Client: What is the target, and where does the binder sit?

Consultant: It is a TfoX/Sxy family protein from Caulobacteraceae. The binder, a nanobody, sits on a mostly helical surface with an adjoining loop. All structures and binding outcomes here are computed predictions, with nothing measured in an assay.

Client: The target sequence is: MAVSEDFLTSVQELLAFVPELRARRMFGGASLYSGDVIFALLVDDVLYLKSDEKNAPEFEAAGLEPFIFVNKAGDEAPMPYRRAPDSVWDDEEEARRWAALGLDAALRARAKKSR

The starting nanobody is: QVQLVESGGGLVQVGGSLRLSCVVSGSVSDIYFVGWYRQAPGKRREMVADIVGLILTNYAGSVKGRFTISRDNAKKTSYLQMNNVKPEDTGVYYCRLYYGEKYWGQGTQVTVSS

Numbering runs sequentially along each chain, with no antibody scheme. The first step is D50E/G53K/R96H/Y98K. Binder Asp50 and Arg96 form salt bridges with target Arg96 and Glu93, respectively. Binder Gly53 grazes target Ala100 and Asp104, and binder Tyr98 hydrogen-bonds to target Glu58 and Arg97. What do these swaps do to affinity?

Consultant: They sharply reduce predicted affinity, leaving no reliable pose. No single swap can be blamed. The baseline, meaning the best design so far, remains the start.

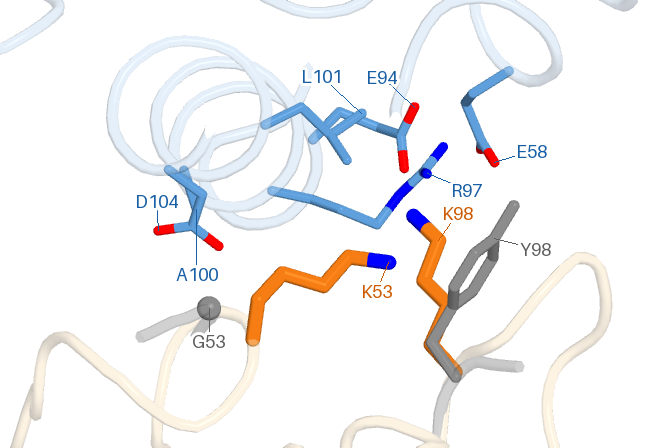
G53K/Y98K overlaid on the earlier pose, with old side chains gray, new ones orange, and target residues, including Glu58, Arg97 and Asp104, blue. Dashes in these pictures mark polar contacts in a single prediction; the discussion ignores those that don't recur across predictions.

Client: Binder Leu56 rests against target Phe17, Pro19, Ala100 and Leu103, and binder Asn58 against target Arg96. Would D50N/G53Q/L56R/N58D be a gain or a loss?

Consultant: A large predicted loss, without a dependable pose. Putting charge into that hydrophobic patch may contribute.

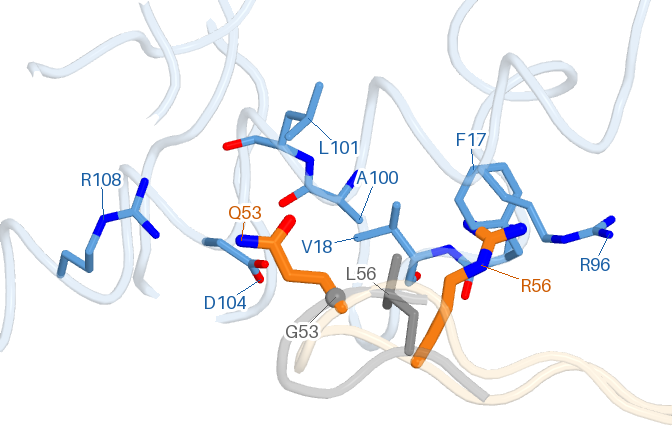
L56R/G53Q overlaid on the earlier pose, near target Phe17, Ala100 and Asp104.

Client: What does G53R alone do, beside target Ala100 and Asp104?

Consultant: It greatly weakens modelled binding, and the binder's placement becomes uncertain. There may be no room for a long side chain here.

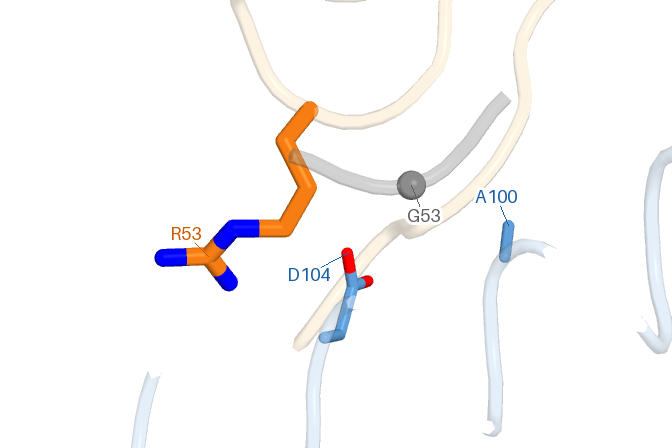
G53R overlaid on the earlier pose, near target Ala100 and Asp104.

Client: Is N58L, replacing the asparagine against target Arg96, expected to increase affinity?

Consultant: No; a large decrease is expected. No convincing pose emerges, but leucine may suit that charged neighbor poorly.

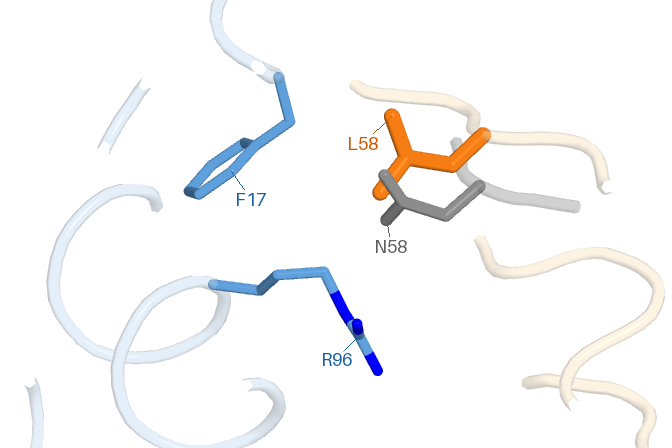
N58L with target Phe17 and Arg96.

Client: And what does N58D, at that same contact, do to affinity?

Consultant: It raises predicted affinity and joins the baseline. The aspartate only brushes target Arg96, while binder Val52 and Ile55 lose some packing. Complementary charge may help, but the contacts do not explain the gain.

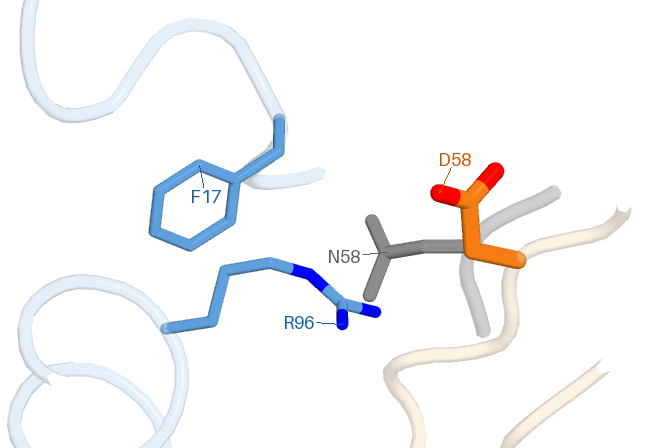
N58D with target Phe17 and Arg96.

Client: Binder Asp50 has its salt bridge to target Arg96. Would D50W be a gain or a loss?

Consultant: A predicted gain, and it is carried forward. The tryptophan lies against target Phe17 and Arg96. Binder Tyr32 also gains packing on target Ala100 and hydrogen bonds to the backbone of Ala100 and Leu101. A broad ring can cover both phenylalanine and arginine, which probably outweighs the salt bridge.

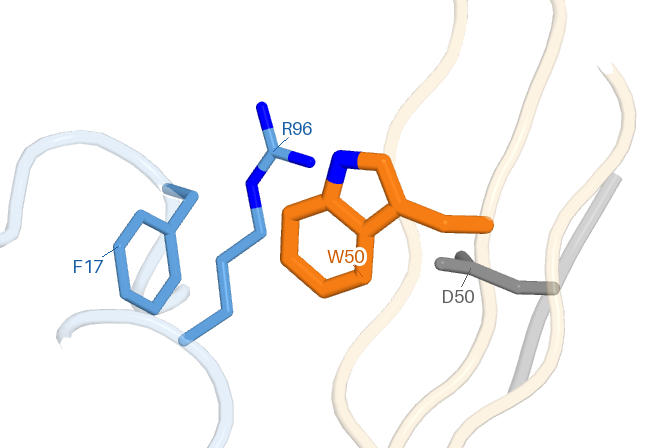
D50W with target Phe17 and Arg96.

Client: Binder Tyr32 now packs against and hydrogen-bonds to target Ala100, Leu101 and Asp104. What does Y32L do to binding?

Consultant: It weakens predicted binding severely. Leucine makes no lasting target contact, and binder Trp50 loses target Phe17. Hydrophobicity alone seems insufficient.

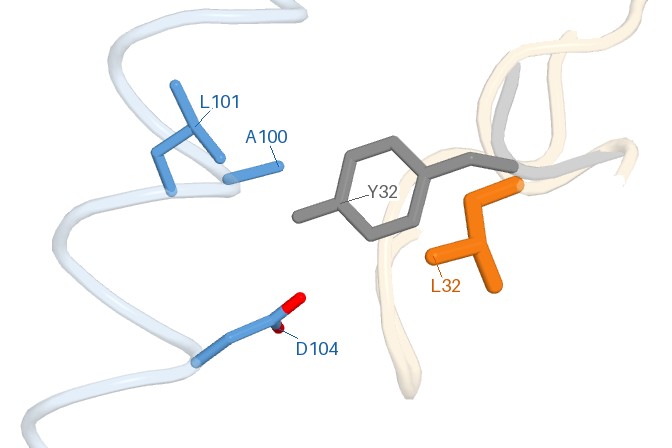
Y32L with target Ala100, Leu101 and Asp104.

Client: Is Y32R, replacing the same tyrosine, expected to increase affinity?

Consultant: No; a steep decrease is expected. Arginine forms a salt bridge with target Asp104 but approaches target Arg108. Lost ring packing and repulsion plausibly cost more than the bridge returns.

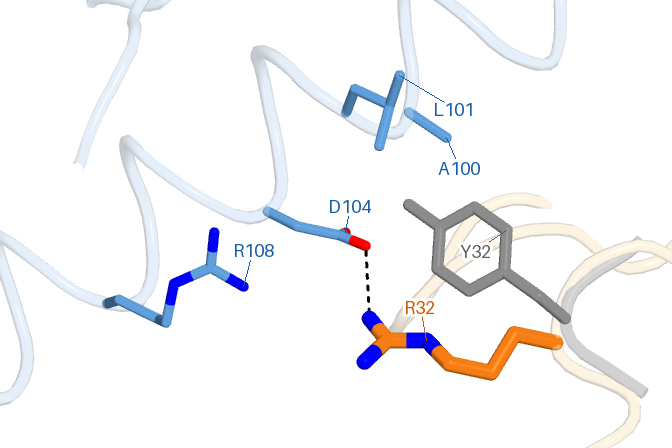
Y32R with target Ala100, Leu101, Asp104 and Arg108.

Client: What does Y32I do to affinity there?

Consultant: It reduces computed affinity greatly. Like leucine, isoleucine finds no stable contact, suggesting it lacks the ring's reach and flat shape. The baseline keeps tyrosine.

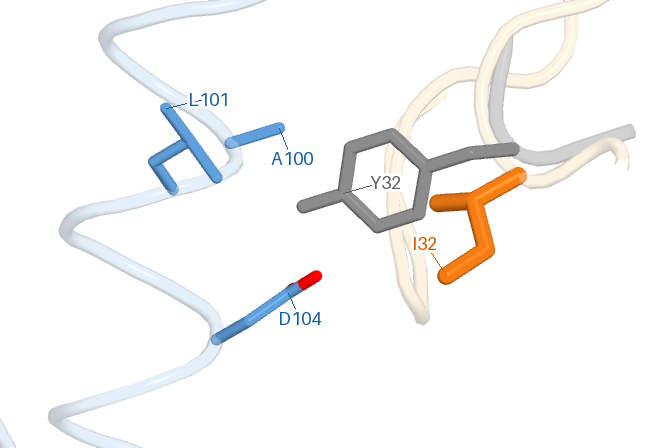
Y32I with target Ala100, Leu101 and Asp104.

Client: Binder Phe33 contacts target Glu93, Arg96 and Arg97, and binder Val52 contacts target Arg96 and Ala100. Binder Thr57 and Tyr99 have no consistent partner. Would F33L/V52A/T57I/Y99N be a gain or a loss?

Consultant: A predicted gain, so all four enter the baseline. In the binder, Leu33 keeps the same partners, Ala52 and Asn99 only skim the target, and Ile57 stays clear. Binder Tyr32 gains target Arg97, and binder Leu56 trades target Pro19 for Ala99. Smaller side chains may let their neighbors settle, though no swap can be credited alone.

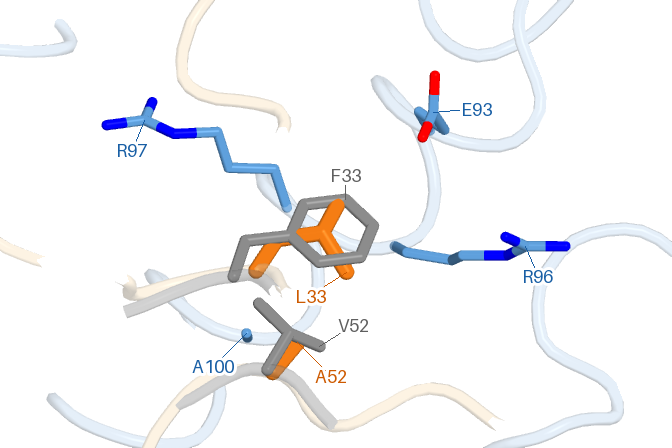
F33L/V52A with target Glu93, Arg96, Arg97 and Ala100.

Client: Binder Asn99 grazes target Arg97. What does N99D do to binding?

Consultant: Nothing notable; predicted binding holds steady, and the baseline stays. Aspartate also just grazes that arginine, perhaps too lightly for its charge to matter.

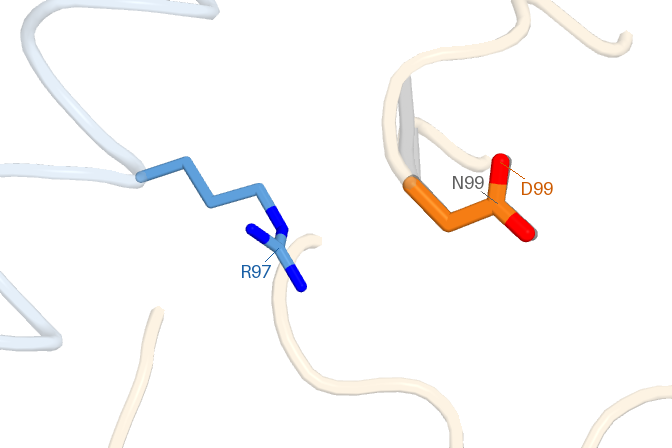
N99D with target Arg97.

Client: Binder Ala52 hardly reaches target Arg96 and Ala100. Is A52M expected to increase affinity?

Consultant: No; a large decrease is expected. Methionine packs against target Phe17 and Arg96, but binder Tyr32 loses target Arg97 and its hydrogen bond to target Leu101. The added bulk probably displaces better contacts.

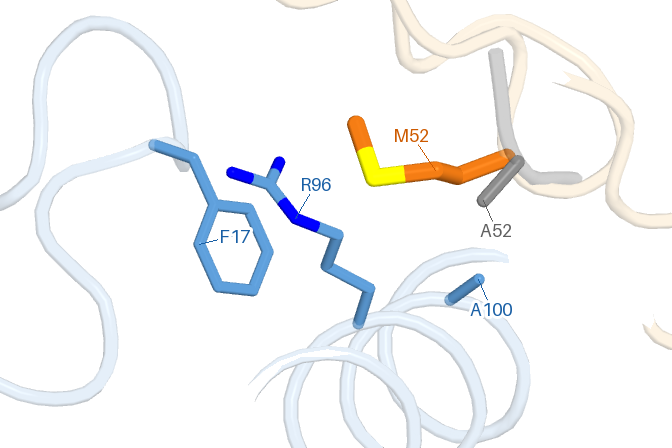
A52M with target Phe17, Arg96 and Ala100.

Client: Binder Leu33 lies against target Glu93, Arg96 and Arg97. What does L33I do to affinity?

Consultant: It reduces predicted affinity sharply. Isoleucine keeps those partners, yet binder Tyr32 loses contacts with target Arg97 and Ala100. Branching close to the backbone may shift the neighboring ring.

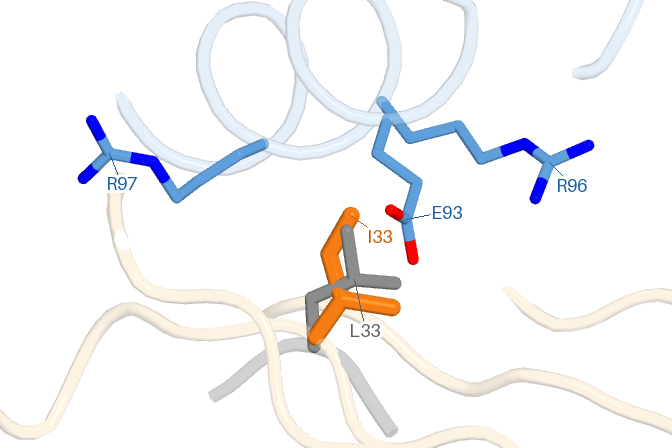
L33I with target Glu93, Arg96 and Arg97.

Client: Binder Tyr98 meets target Glu93, Glu94 and Arg97. Y32F/W50E/G53W/Y98R replaces it, along with the tyrosine and glycine by target Ala100 and the tryptophan on target Phe17. A gain or a loss?

Consultant: A heavy predicted loss, with no trustworthy pose. The causes cannot be separated, although bulk at binder position 53 is again a suspect.

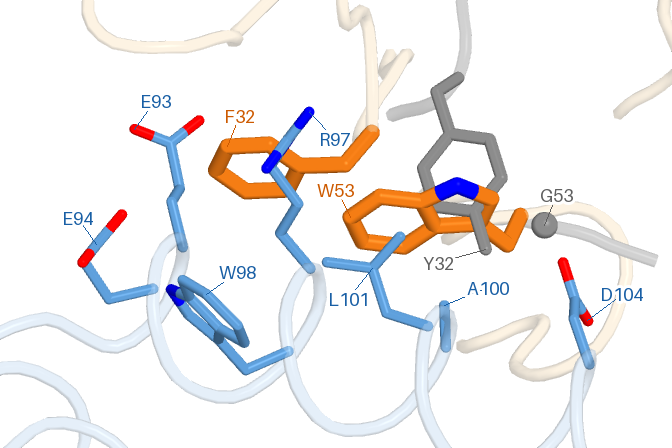
Y32F/G53W overlaid on the earlier pose, near target Arg97, Ala100, Leu101 and Asp104.

Client: Binder Leu54 touches target Asp104 and Leu107, while binder Leu33, Tyr98 and Asn99 border target Arg97. What does L33F/L54I/Y98F/N99H do to binding?

Consultant: It greatly weakens modelled binding. Binder Phe98 lacks tyrosine's hydrogen bond to target Glu94, and binder Ile54 keeps its backbone bond to target Asp104 but loses Leu107. Binder Phe33 shifts toward target Leu101, and binder Tyr32 loses contacts. Any of these could contribute.

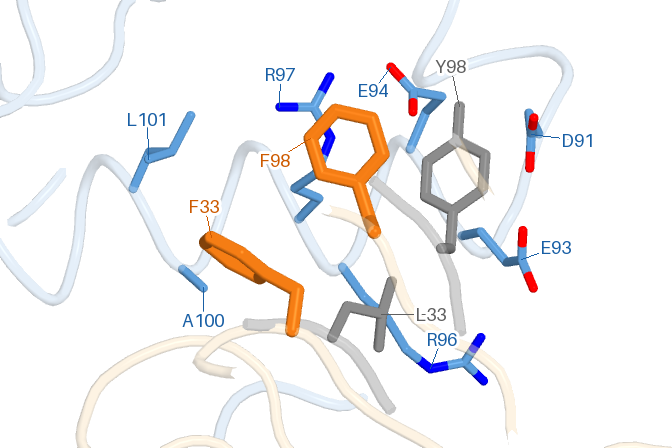
L33F/Y98F with target Glu93, Glu94, Arg97 and Leu101.

Client: Binder Tyr32 packs against target Arg97, Ala100 and Leu101, besides making its hydrogen bonds. Is Y32F alone expected to increase affinity?

Consultant: No; essentially no change is expected, so the baseline stands. Phenylalanine keeps the packing without those hydrogen bonds, suggesting that the ring matters more than the hydroxyl.

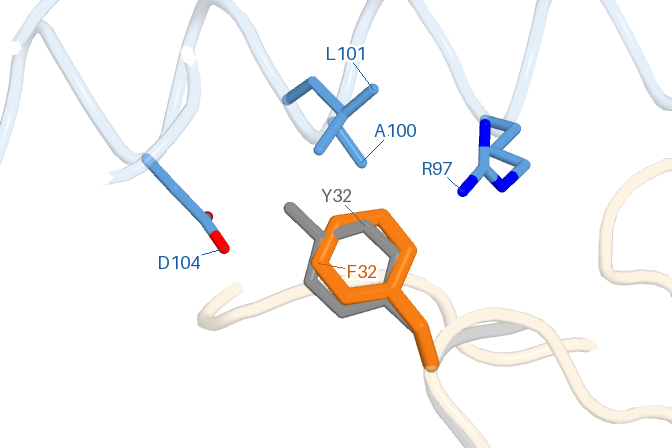
Y32F with target Arg97, Ala100, Leu101 and Asp104.

Client: Binder Trp50 covers target Phe17 and Arg96. What does the reversal W50D do to affinity?

Consultant: It reduces computed affinity steeply. The salt bridge to target Arg96 returns, but binder Tyr32 loses its packing on target Ala100 and its bonds to the target backbone. Tryptophan appears to help seat that ring too.

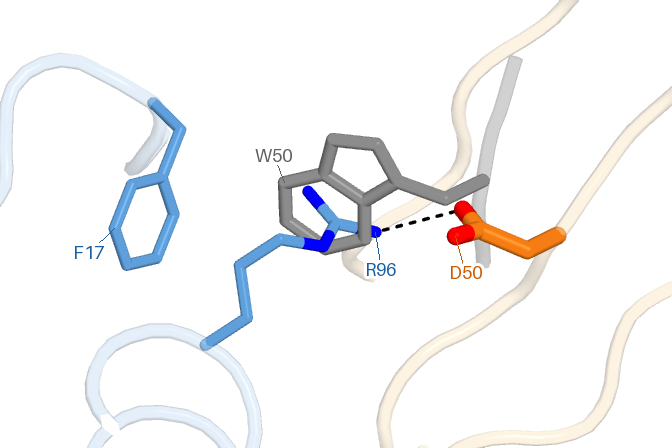
W50D with target Phe17 and Arg96.

Client: L33D/V34I/W50D/N99Y replaces that tryptophan, the leucine and asparagine by target Arg97, and binder Val34, which has no regular target contact. A gain or a loss?

Consultant: A large predicted loss. Binder Asp50 pairs with target Arg96, binder Asp33 retains only target Arg97, and binder Tyr32 again loses packing. W50D could be enough to explain it, so the other swaps' effects are unclear.

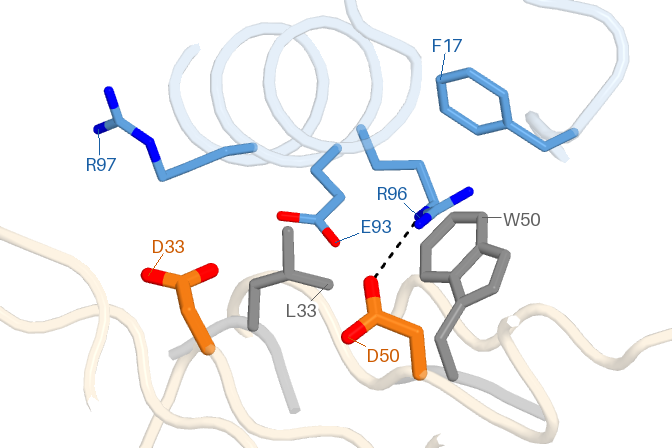
L33D/W50D with target Phe17, Glu93, Arg96 and Arg97.

Client: Which design comes out best overall?

Consultant: The baseline carrying F33L/D50W/V52A/T57I/N58D/Y99N, which has a confidently modelled interface and is predicted to bind far better than the start. Its sequence is: QVQLVESGGGLVQVGGSLRLSCVVSGSVSDIYLVGWYRQAPGKRREMVAWIAGLILIDYAGSVKGRFTISRDNAKKTSYLQMNNVKPEDTGVYYCRLYNGEKYWGQGTQVTVSS

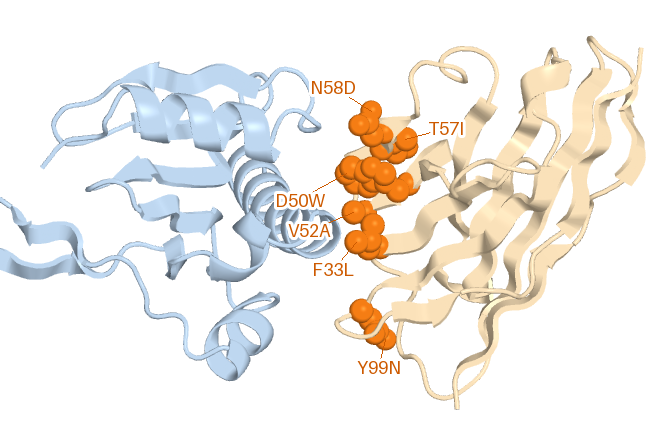
The whole final complex, with the target pale blue, the binder pale orange, and side chains that differ from the start as orange spheres.

Client: What does this target want from a binder?

Consultant: The predictions favor well-fitted packing, even around charged residues. That means tryptophan at binder position 50, over target Phe17 and Arg96, and tyrosine or phenylalanine at 32, against target Arg97, Ala100 and Leu101. They also favor aspartate at binder position 58, glycine at 53, leucine over isoleucine at 33, and a small residue at 52.

Other contacts help carry the modelled interface, though no single swap tests them. Binder Leu54, Ile55 and Leu56 cover a hydrophobic patch including target Phe17, Leu103 and Leu107. Binder Tyr98 hydrogen-bonds to target Glu94, and binder Arg96 and Lys102 pair with target Glu93 and Asp91.

On the binder, the predictions argue against long side chains at 52 or 53, leucine at 58, and giving up the rings at 32 or 50, even in exchange for a salt bridge.